# Designing an antibody Fv against FhaA

The target is FhaA, a conserved FHA-domain protein from Mycobacteriales.

Target sequence (residues unprefixed): MCPLALRARPSNDRLTPTKAVTGGYGSAGTSVTLQLDDGSGRTYQLREGSNIIGRGQDAQFRLPDTGVSRRHLEIRWDGQVALLADLNSTNGTTVNNAPVQEWQLADGDVIRLGHSEIIVRMH

Starting Fv (H: heavy, L: light, each numbered sequentially): VH: QVQLQESGAELVRPGASVKLSCKASGYTFTNSDINWVKQRPGQGLEWIGNISPYDGYTNYNQKFKDKATLTVDKSSNTAYIQLSSPTSEDSAVYYCTRDTIALDYWGQGTTLTVSA VL: DIQLTQSPALMSASPGEKVTMTCSASSSVYYMYWYQQKPRSSPKPWIYLTSKLASGVPARFSGSGSGTSYSLTISSMEAEDAATYYCQQARGTLYTFGGGTKLELK

Co-folded model of the target and the binder:
């Protein structure tokens, strides 16, 4: 069963194919920022490639939440598509209140893991 | 340009451990997982497992967990698969492939022949 | 552990014919990926995230599906489309390939 009702959509019409493209788009300015919704103001801007979110020391966006696995989820970013994958976490991942294992993110998506909430900002 | 260069063909005897390599270039090696895929002659694709070059974390297909060991060397941008106690059923082409949104770049494949 | 069953295993089509092949999953998945492989060549990414075409893939190809049922369609067969097509899923941390559909030019 696919959580189609909660699937996020990209905010622009231009999509980059998955082949590795050495040339960028002349209008490529899209960025994706994760905003931790706990009053701290913490943010994390996705880097190209793999971005690990979790409680462990090696996570790119580290959350001090005991309900979050050491490597909880990954967001892969190629400049146009942000693909979330749950890394077989203990407590799972939801996007917009729907359980997910793999999901294409869109602006305004709300990711929940453990007791933490992350708001996706795509500019 | 992205390239995955695999090691050359191998001919081994049963039981002689073998290690195949996959050298990456044209992108930041630590930013994307490397997957290994097996294809026996005239057969389909089998996923063996993957490894993160960032932290060395691995996932294995249960079928291969006692057969294959995946490692990386960040200093040489090289991924490895080691096959323990090879048998004739391990004779196949072994591909390494880069995982971004999909398996987007593939090595040329390494042919392993296990003969008695 | 999710198994993917591709149907048919072997099919033929004449130039200009519509081609549809299917990939069935043993339990629900979120996205399907497709790869094209020609003899003596490495697989190439073809369709990702169920319906998006990889770079260089002709517009006559399309992908669709949800849940346990997915398909790859060629609107009008061309000689160069003769190949084996594999579906692949990545639910959780474990990947699975289908057994392949070999498409031959009639």
């Amino acid at each position: 069963m696919c959580p189609l009702a909660l699937r996020a959509r990209p905010s622009n019409d231009r999509l980059t194919p998955t082949k590795a493209v050495t040339g960028g788009y002349g209008s490529a300015g899209t960025s994706v920022t994760l905003q931790l919704d706990d009053g701290s103001g913490r943010t994390y801007q996705l880097r190209e490639g793999s971005n690990i979110i979790g409680r462990g020391q090696d996570a790119q966006f580290r959350l001090p939440d005991t309900g979050v696995s050491r490597r909880h989820l990954e967001i892969r970013w190629d400049g146009q598509v942000a693909l979330l994958a749950d890394l077989n976490s203990t407590n799972g991942t939801t996007v917009n209140n729907a359980p997910v294992q793999e999901w294409q993110l869109a602006d305004g998506d709300v990711i929940r893991l453990g007791h933490s909430e992350i708001i996706v900002r795509m500019h | 340009q992205v390239q995955l260069q695999e090691s050359g063909a191998e001919l081994v005897r049963p039981g002689a451990s073998v290690k195949l390599s996959c050298k990456a270039s044209g992108y930041t090696f630590t930013n994307s997982d490397i997957n290994w895929v097996k294809q026996r002659p005239g057969q389909g694709l089998e996923w063996i497992g993957n490894i993160s070059p960032y932290d060395g974390y691995t996932n294995y297909n249960q079928k291969f967990k006692d057969k294959a060991t995946l490692t990386v060397d960040k200093s040489s941008n090289t991924a490895y698969i080691q096959l323990s106690s090879p048998t004739s059923e391990d004779s196949a082409v072994y591909y390494c492939t880069r995982d971004t949104i999909a398996l987007d770049y593939w090595g040329q494949g390494t042919t392993l022949t296990v003969s008695a | 552990d999710i198994q993917l069953t591709q149907s048919p295993a072997l099919m033929s089509a004449s130039p200009g014919e519509k081609v549809t092949m299917t990939c069935s999953a043993s339990s629900s998945v979120y996205y399907m990926y497709w790869y094209q492989q020609k003899p003596r060549s490495s697989p190439k990414p073809w369709i990702y995230l169920t319906s998006k075409l990889a770079s260089g893939v002709p517009a006559r190809f399309s992908g669709s599906g949800s849940g346990t049922s997915y398909s790859l369609t060629i609107s009008s067969m061309e000689a160069e489309d003769a190949a084996t097509y594999y579906c692949q899923q990545a639910r959780g941390t474990l990947y699975t390939f289908g057994g392949g559909t070999k498409l031959e030019l009639k």

All structures and binding effects here are computed, not measured, and may be mistaken.

## CDR-H3 and its surroundings

Q: Is the interaction with FhaA likely to be reinforced by H:T30Y, H:T100D and H:D104S together?

A: No, it is likely to be badly undermined. In the starting design, the first baseline, the backbone of H:T100 in CDR-H3 hydrogen-bonds to target R76, while H:T30 and H:D104 make no lasting contact. The mutant cannot be placed reliably on the target. An aspartate at H:100 might be repelled by nearby E48 and D78, but the three mutations cannot be judged separately.

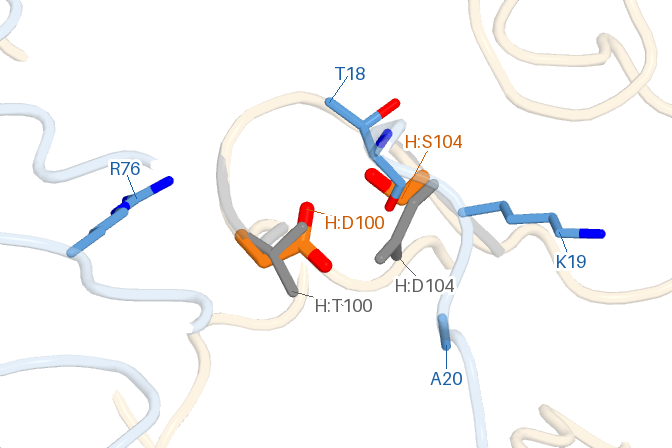
H:T100D and H:D104S overlaid on the baseline pose near target T18, K19, A20 and R76, with old side chains gray, new ones orange and target residues blue. These views use one predicted model apiece and draw its polar contacts as dashes; some don't hold up in repeat predictions, and the text doesn't count them.

## The light-chain loops

Q: Would the L:Y31T mutant bind better or worse than the baseline?

A: Far worse, by prediction. L:Y31 in CDR-L1 rests against E102 and hydrogen-bonds to the backbone of Q104, both on a target strand. With threonine, no dependable binding mode emerges. Threonine keeps a hydroxyl but probably lacks the reach and broad surface of the tyrosine ring.

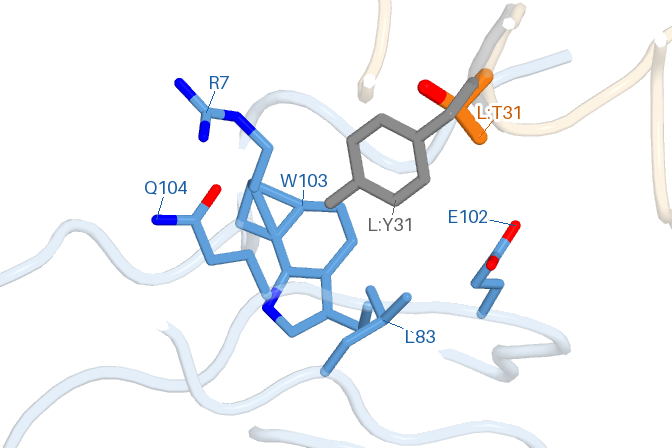
L:Y31T overlaid on the baseline pose near target L83, E102, W103 and Q104.

Q: Is L:K52E affinity-enhancing, affinity-reducing or affinity-neutral?

A: It is predicted to be strongly affinity-reducing. L:K52 in CDR-L2 lies against target L15, and the mutant's position on FhaA is uncertain. Lysine's long hydrocarbon stem may suit a leucine neighbor better than glutamate does. The lysine forms no salt bridge, however, so the contacts hardly explain so large a loss.

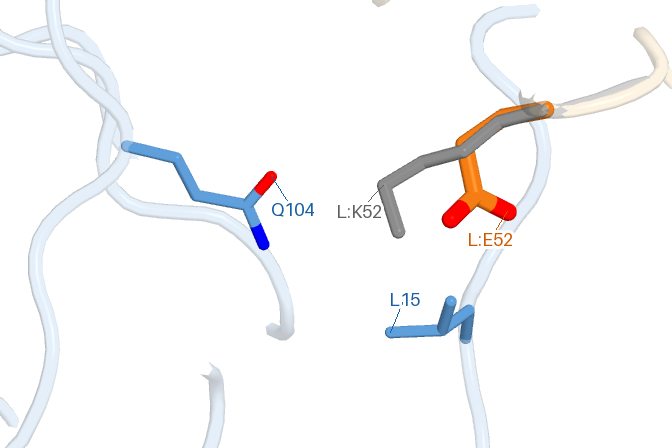
L:K52E overlaid on the baseline pose near target L15 and Q104.

## Aromatic contacts in CDR-H2 and CDR-L1

Q: Should the mutant with H:Y54G, H:D55E and L:Y30W bind worse than the baseline?

A: Yes, it is expected to bind much worse. In CDR-H2, H:Y54 covers target loop residues D58 and Q60 and hydrogen-bonds to the D58 backbone. H:D55 forms a salt bridge with R71, despite sitting near the like-charged D58. L:Y30 leans on V100 and Q101. The mutant has no trustworthy placement. Removing the H:Y54 ring is a plausible cause, though the longer acid or bulkier tryptophan could also contribute.

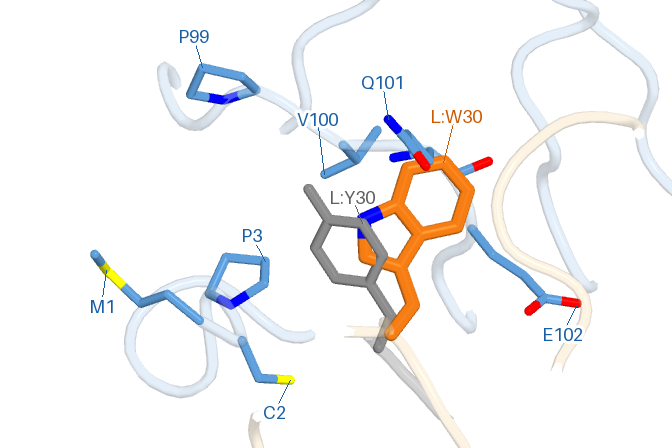
L:Y30W overlaid on the baseline pose near target P99, V100, Q101 and E102.

## CDR-H3 and the R76 strand

Q: Does H:T100Y help or hurt?

A: It is predicted to hurt greatly. Threonine's backbone bond to R76 gives way to a complex too uncertain to interpret. A rigid aromatic ring may fit poorly in this polar area between E48 and D78.

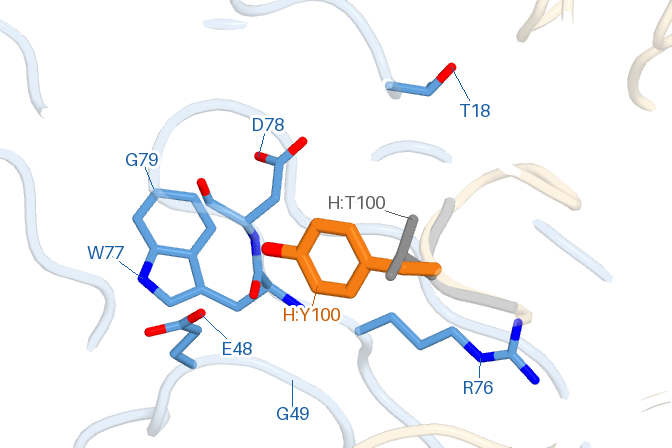
H:T100Y overlaid on the baseline pose near target E48, G49, R76, W77 and D78.

Q: Say we engineer H:Y105L into the binder. Gain, loss or no real change?

A: A large computed loss. H:Y105, at the end of CDR-H3, has no persistent target contact, yet the leucine mutant finds no convincing pose. The contacts do not explain this. The tyrosine may support the loop's shape from within the antibody.

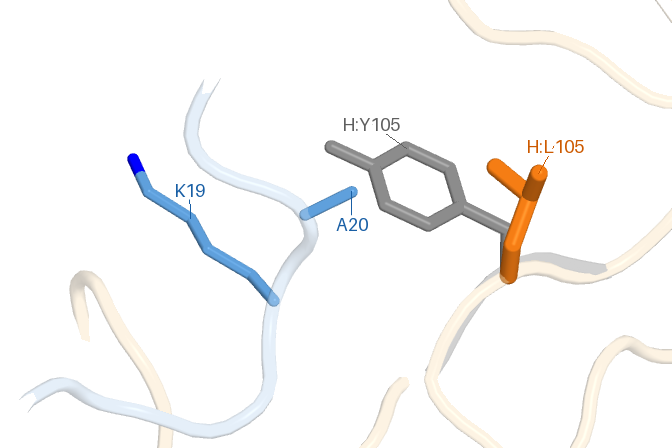
H:Y105L overlaid on the baseline pose near target K19 and A20.

Q: Is H:T100R likely to reinforce the interaction?

A: Yes, it is likely reinforced, and this mutant becomes the baseline. Arginine keeps the backbone bond to R76 that threonine makes, adds a salt bridge with E48 and lies against G49, while the pose shifts. A flexible, positive side chain appears to suit this acidic loop. Since arginine is also large, size alone is unlikely to explain the tyrosine result.

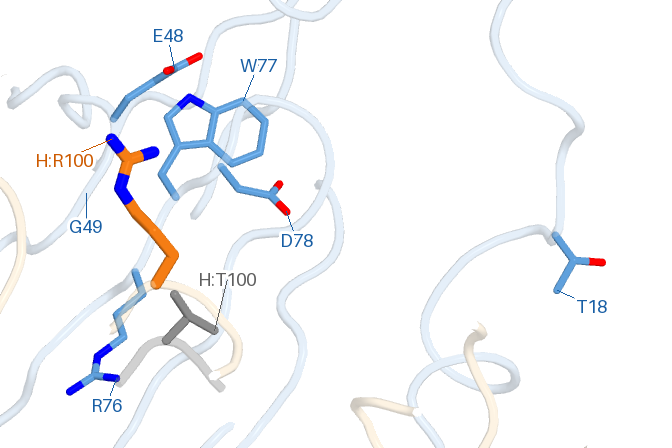
H:T100R among target E48, G49, R76, W77 and D78.

## CDR-H2, CDR-L3 and neighboring loops

Q: Would the mutant with H:Y54F, H:D55E and L:T93N bind better or worse than the baseline?

A: Much worse, as modelled. Phenylalanine at H:54 still covers D58 and Q60. Glutamate at H:55 keeps the R71 salt bridge and no longer crowds D58, which looks harmless or even useful. In CDR-L3, however, L:T93 sits against L87, whereas asparagine only grazes R76. The pose moves, and L:Y31 loses its bond to the Q104 backbone. The damage may lie on the light-chain side, but no mutation is isolated.

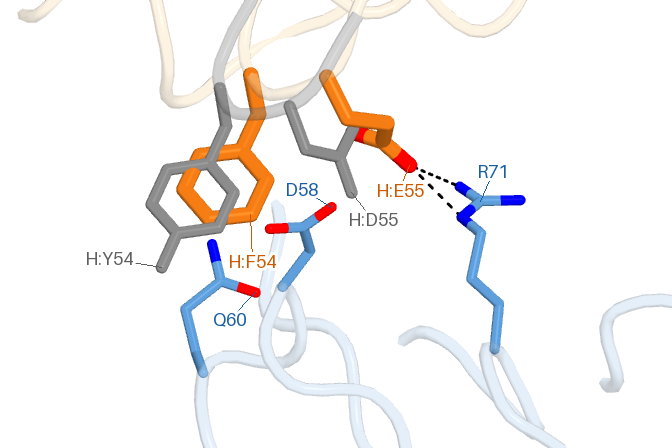
H:Y54F and H:D55E beside target D58, Q60 and R71.

Q: How do H:S32Q, H:R100Q and L:G92L together classify: affinity-enhancing, affinity-reducing or affinity-neutral?

A: Affinity-enhancing, by prediction, and all three carry forward as the new baseline. In CDR-H1, H:S32 only brushes G49, while glutamine settles against it. At H:100, glutamine gives up arginine's E48 salt bridge, G49 contact and R76 bond, instead hydrogen-bonding to the W77 backbone and resting on D78. L:G92 skims D86, whereas leucine makes contact with Q101. The closer fit may outweigh the lost charge pair, though this comparison credits only the combination.

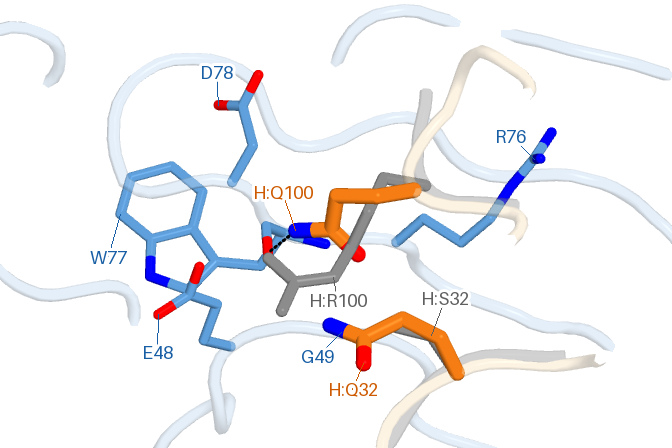
H:R100Q and H:S32Q among target E48, G49, R76, W77 and D78.

Q: Should H:S52Y bind worse than the baseline?

A: Yes, it is expected to bind worse. H:S52 in CDR-H2 makes only glancing contact with R71. Tyrosine reaches S50 and hydrogen-bonds to Q60, but H:Y54 loses its own Q60 contact and its bond to the D58 backbone. The new ring seems to compete with a neighbor that is already well placed.

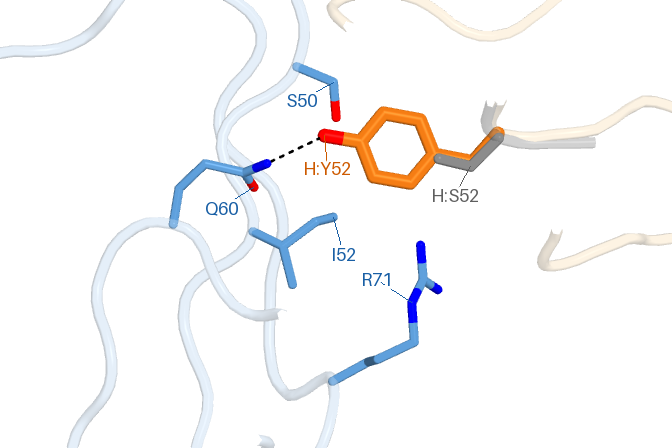
H:S52Y near target S50, I52, Q60 and R71.

## The center of the interface

Q: Does the reversion H:Q100R help or hurt?

A: It hurts a great deal in the prediction. Arginine regains the E48 salt bridge, stays against D78 and trades glutamine's W77 backbone bond for one to the D78 backbone. Meanwhile, H:I101 and L:L49 both lose touch with V81, and that hydrophobic contact may matter more than the charge pair. Arginine is favored over threonine in the starting design, so its value apparently depends on its surroundings, which now include H:Q32 and L:L92.

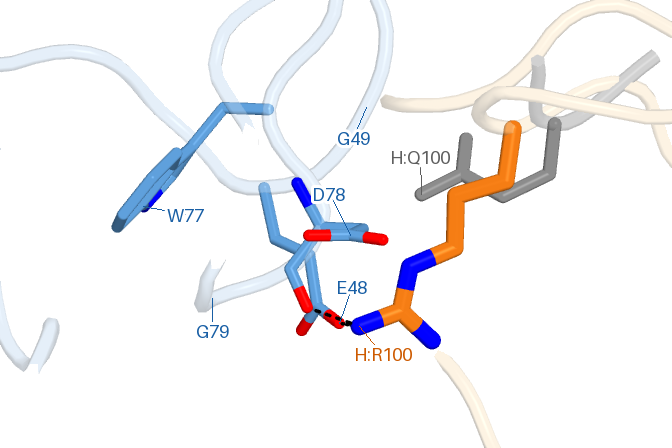
H:Q100R among target E48, G49, W77, D78 and G79.

Q: Say we introduce H:D99E. Gain, loss or no real change?

A: No real change is predicted, and the baseline keeps aspartate. Either acid at this CDR-H3 position forms a salt bridge with R76. With glutamate, H:Q100 exchanges its W77 bond for a backbone bond to R76, and H:I101 loses V81. Charge seems to matter more than length here, and losing the H:I101 contact with V81 is not necessarily costly by itself.

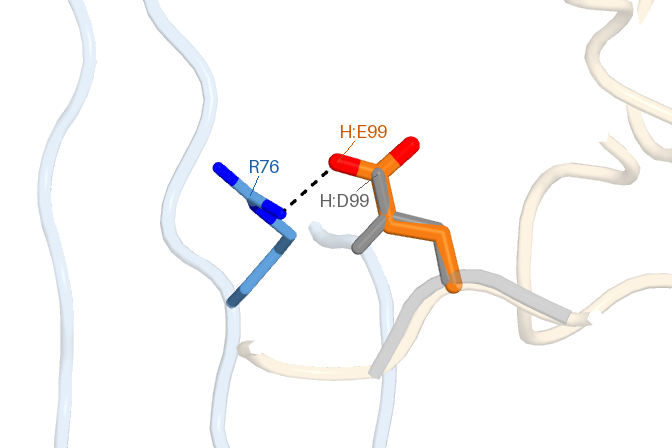
H:D99E beside target R76, with the baseline binder overlaid on the mutant's pose.

## Around R71 and D78

Q: Is H:Y57K likely to reinforce the interaction?

A: No, it is likely to undermine it severely. The ring of H:Y57 in CDR-H2 lies against R71, a pairing that suits arginine's flat, charged end. Lysine removes that surface and puts a positive charge beside R71, so lost packing and repulsion probably both contribute.

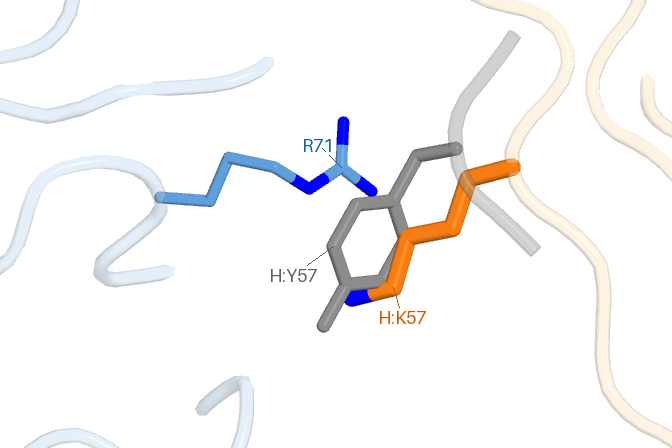
H:Y57K beside target R71.

Q: Would the mutant with H:S52Y, H:D99E and H:Q100R bind better or worse than the baseline?

A: Worse, according to the prediction. Where serine grazes R71, H:Y52 touches S50, I52 and Q60 and hydrogen-bonds to Q60 and the S50 backbone. H:E99 keeps the R76 salt bridge, and H:R100 exchanges the W77 bond for links to E48 and the D78 backbone. However, H:N31 loses its bond to the E48 backbone, and H:Y54 lets go of D58. New contacts again seem to displace useful ones, although they do not explain why the loss is milder than with H:Q100R alone.

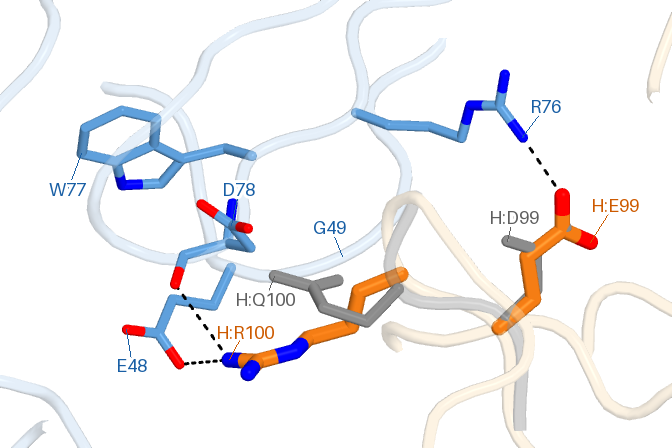
H:Q100R and H:D99E near target E48, R76, W77 and D78, with the baseline binder overlaid on the mutant's pose.

Q: Are H:S52Y, H:Q100R and L:V29L together affinity-enhancing, affinity-reducing or affinity-neutral?

A: They are computed to be sharply affinity-reducing. In the baseline, H:S52 skims R71, H:Q100 engages W77 and D78, and L:V29 in CDR-L1 has no regular target contact. The mutant cannot be positioned with confidence. Both heavy-chain mutations are unfavorable individually, so the role of L:V29L remains unknown.

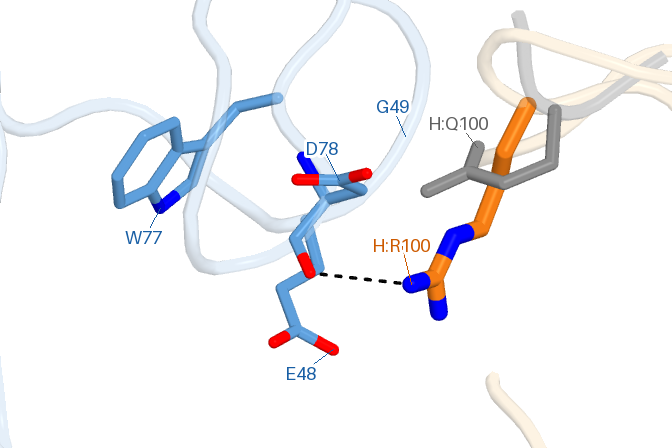
H:Q100R near target E48, G49, W77 and D78.

Q: Should H:Q100T bind worse than the baseline?

A: Yes, weaker binding is expected. Threonine still touches D78 and restores the backbone bond to R76, but it lacks glutamine's bond to W77. H:I101 loses V81, which L:K52 now touches. H:D99E causes similar rearrangements without a penalty, so the contacts explain this only partly. Glutamine's longer side chain may simply fit the site better.

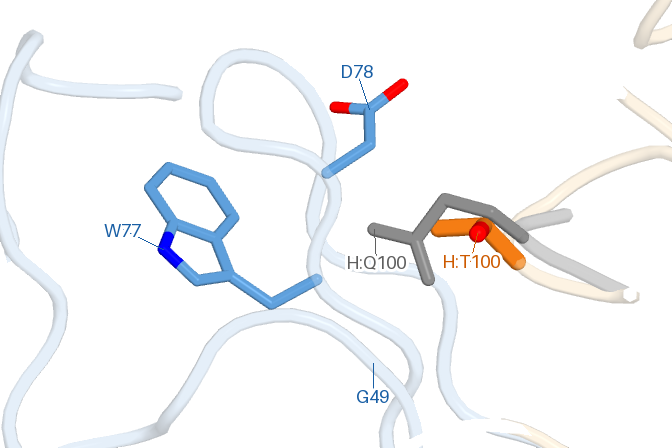
H:Q100T near target G49, W77 and D78, with the baseline binder overlaid on the mutant's pose.

## What FhaA wants from a binder

The best design carries H:S32Q, H:T100Q and L:G92L. It is predicted to bind far better than the starting Fv, with moderate confidence in the modelled interface.

Final sequence: VH: QVQLQESGAELVRPGASVKLSCKASGYTFTNQDINWVKQRPGQGLEWIGNISPYDGYTNYNQKFKDKATLTVDKSSNTAYIQLSSPTSEDSAVYYCTRDQIALDYWGQGTTLTVSA VL: DIQLTQSPALMSASPGEKVTMTCSASSSVYYMYWYQQKPRSSPKPWIYLTSKLASGVPARFSGSGSGTSYSLTISSMEAEDAATYYCQQARLTLYTFGGGTKLELK

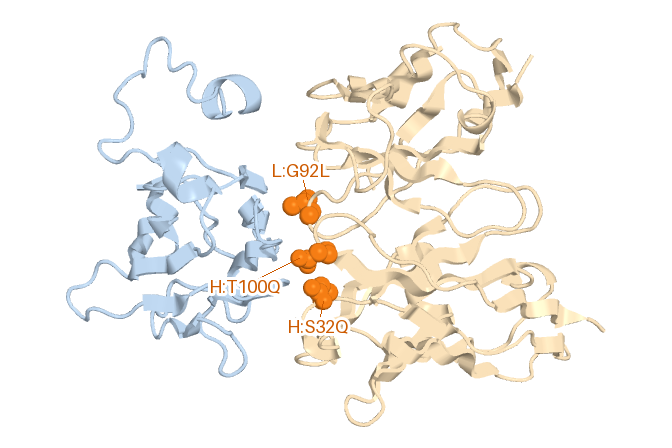
The whole final complex, with FhaA pale blue, the Fv pale orange and side chains that differ from the start as orange spheres.

At the center, the predictions favor either acid at H:99 to pair with R76, and glutamine at H:100 against W77 and D78. Hydrophobic H:I101 and L:L49 cover V81 and L83. Nearby, H:N31 hydrogen-bonds to the backbones of E48 and S50, and H:Q32 meets G49.

In CDR-H2, they favor a small residue at H:52, leaving room for H:Y54 on D58 and Q60, with acidic H:D55 and aromatic H:Y57 at R71. On the light chain, they favor tyrosine at L:31 against E102 and Q104, while L:Y30, L:R91 and L:L92 surround Q101 and L:T93 touches L87.

They disfavor a positive charge beside R71, tyrosine at H:100, and added contacts that dislodge established ones. Even an E48 salt bridge from H:100 is favorable only in some settings. L:K52 and H:Y105 also appear worth keeping, although their contacts give little sign of their importance.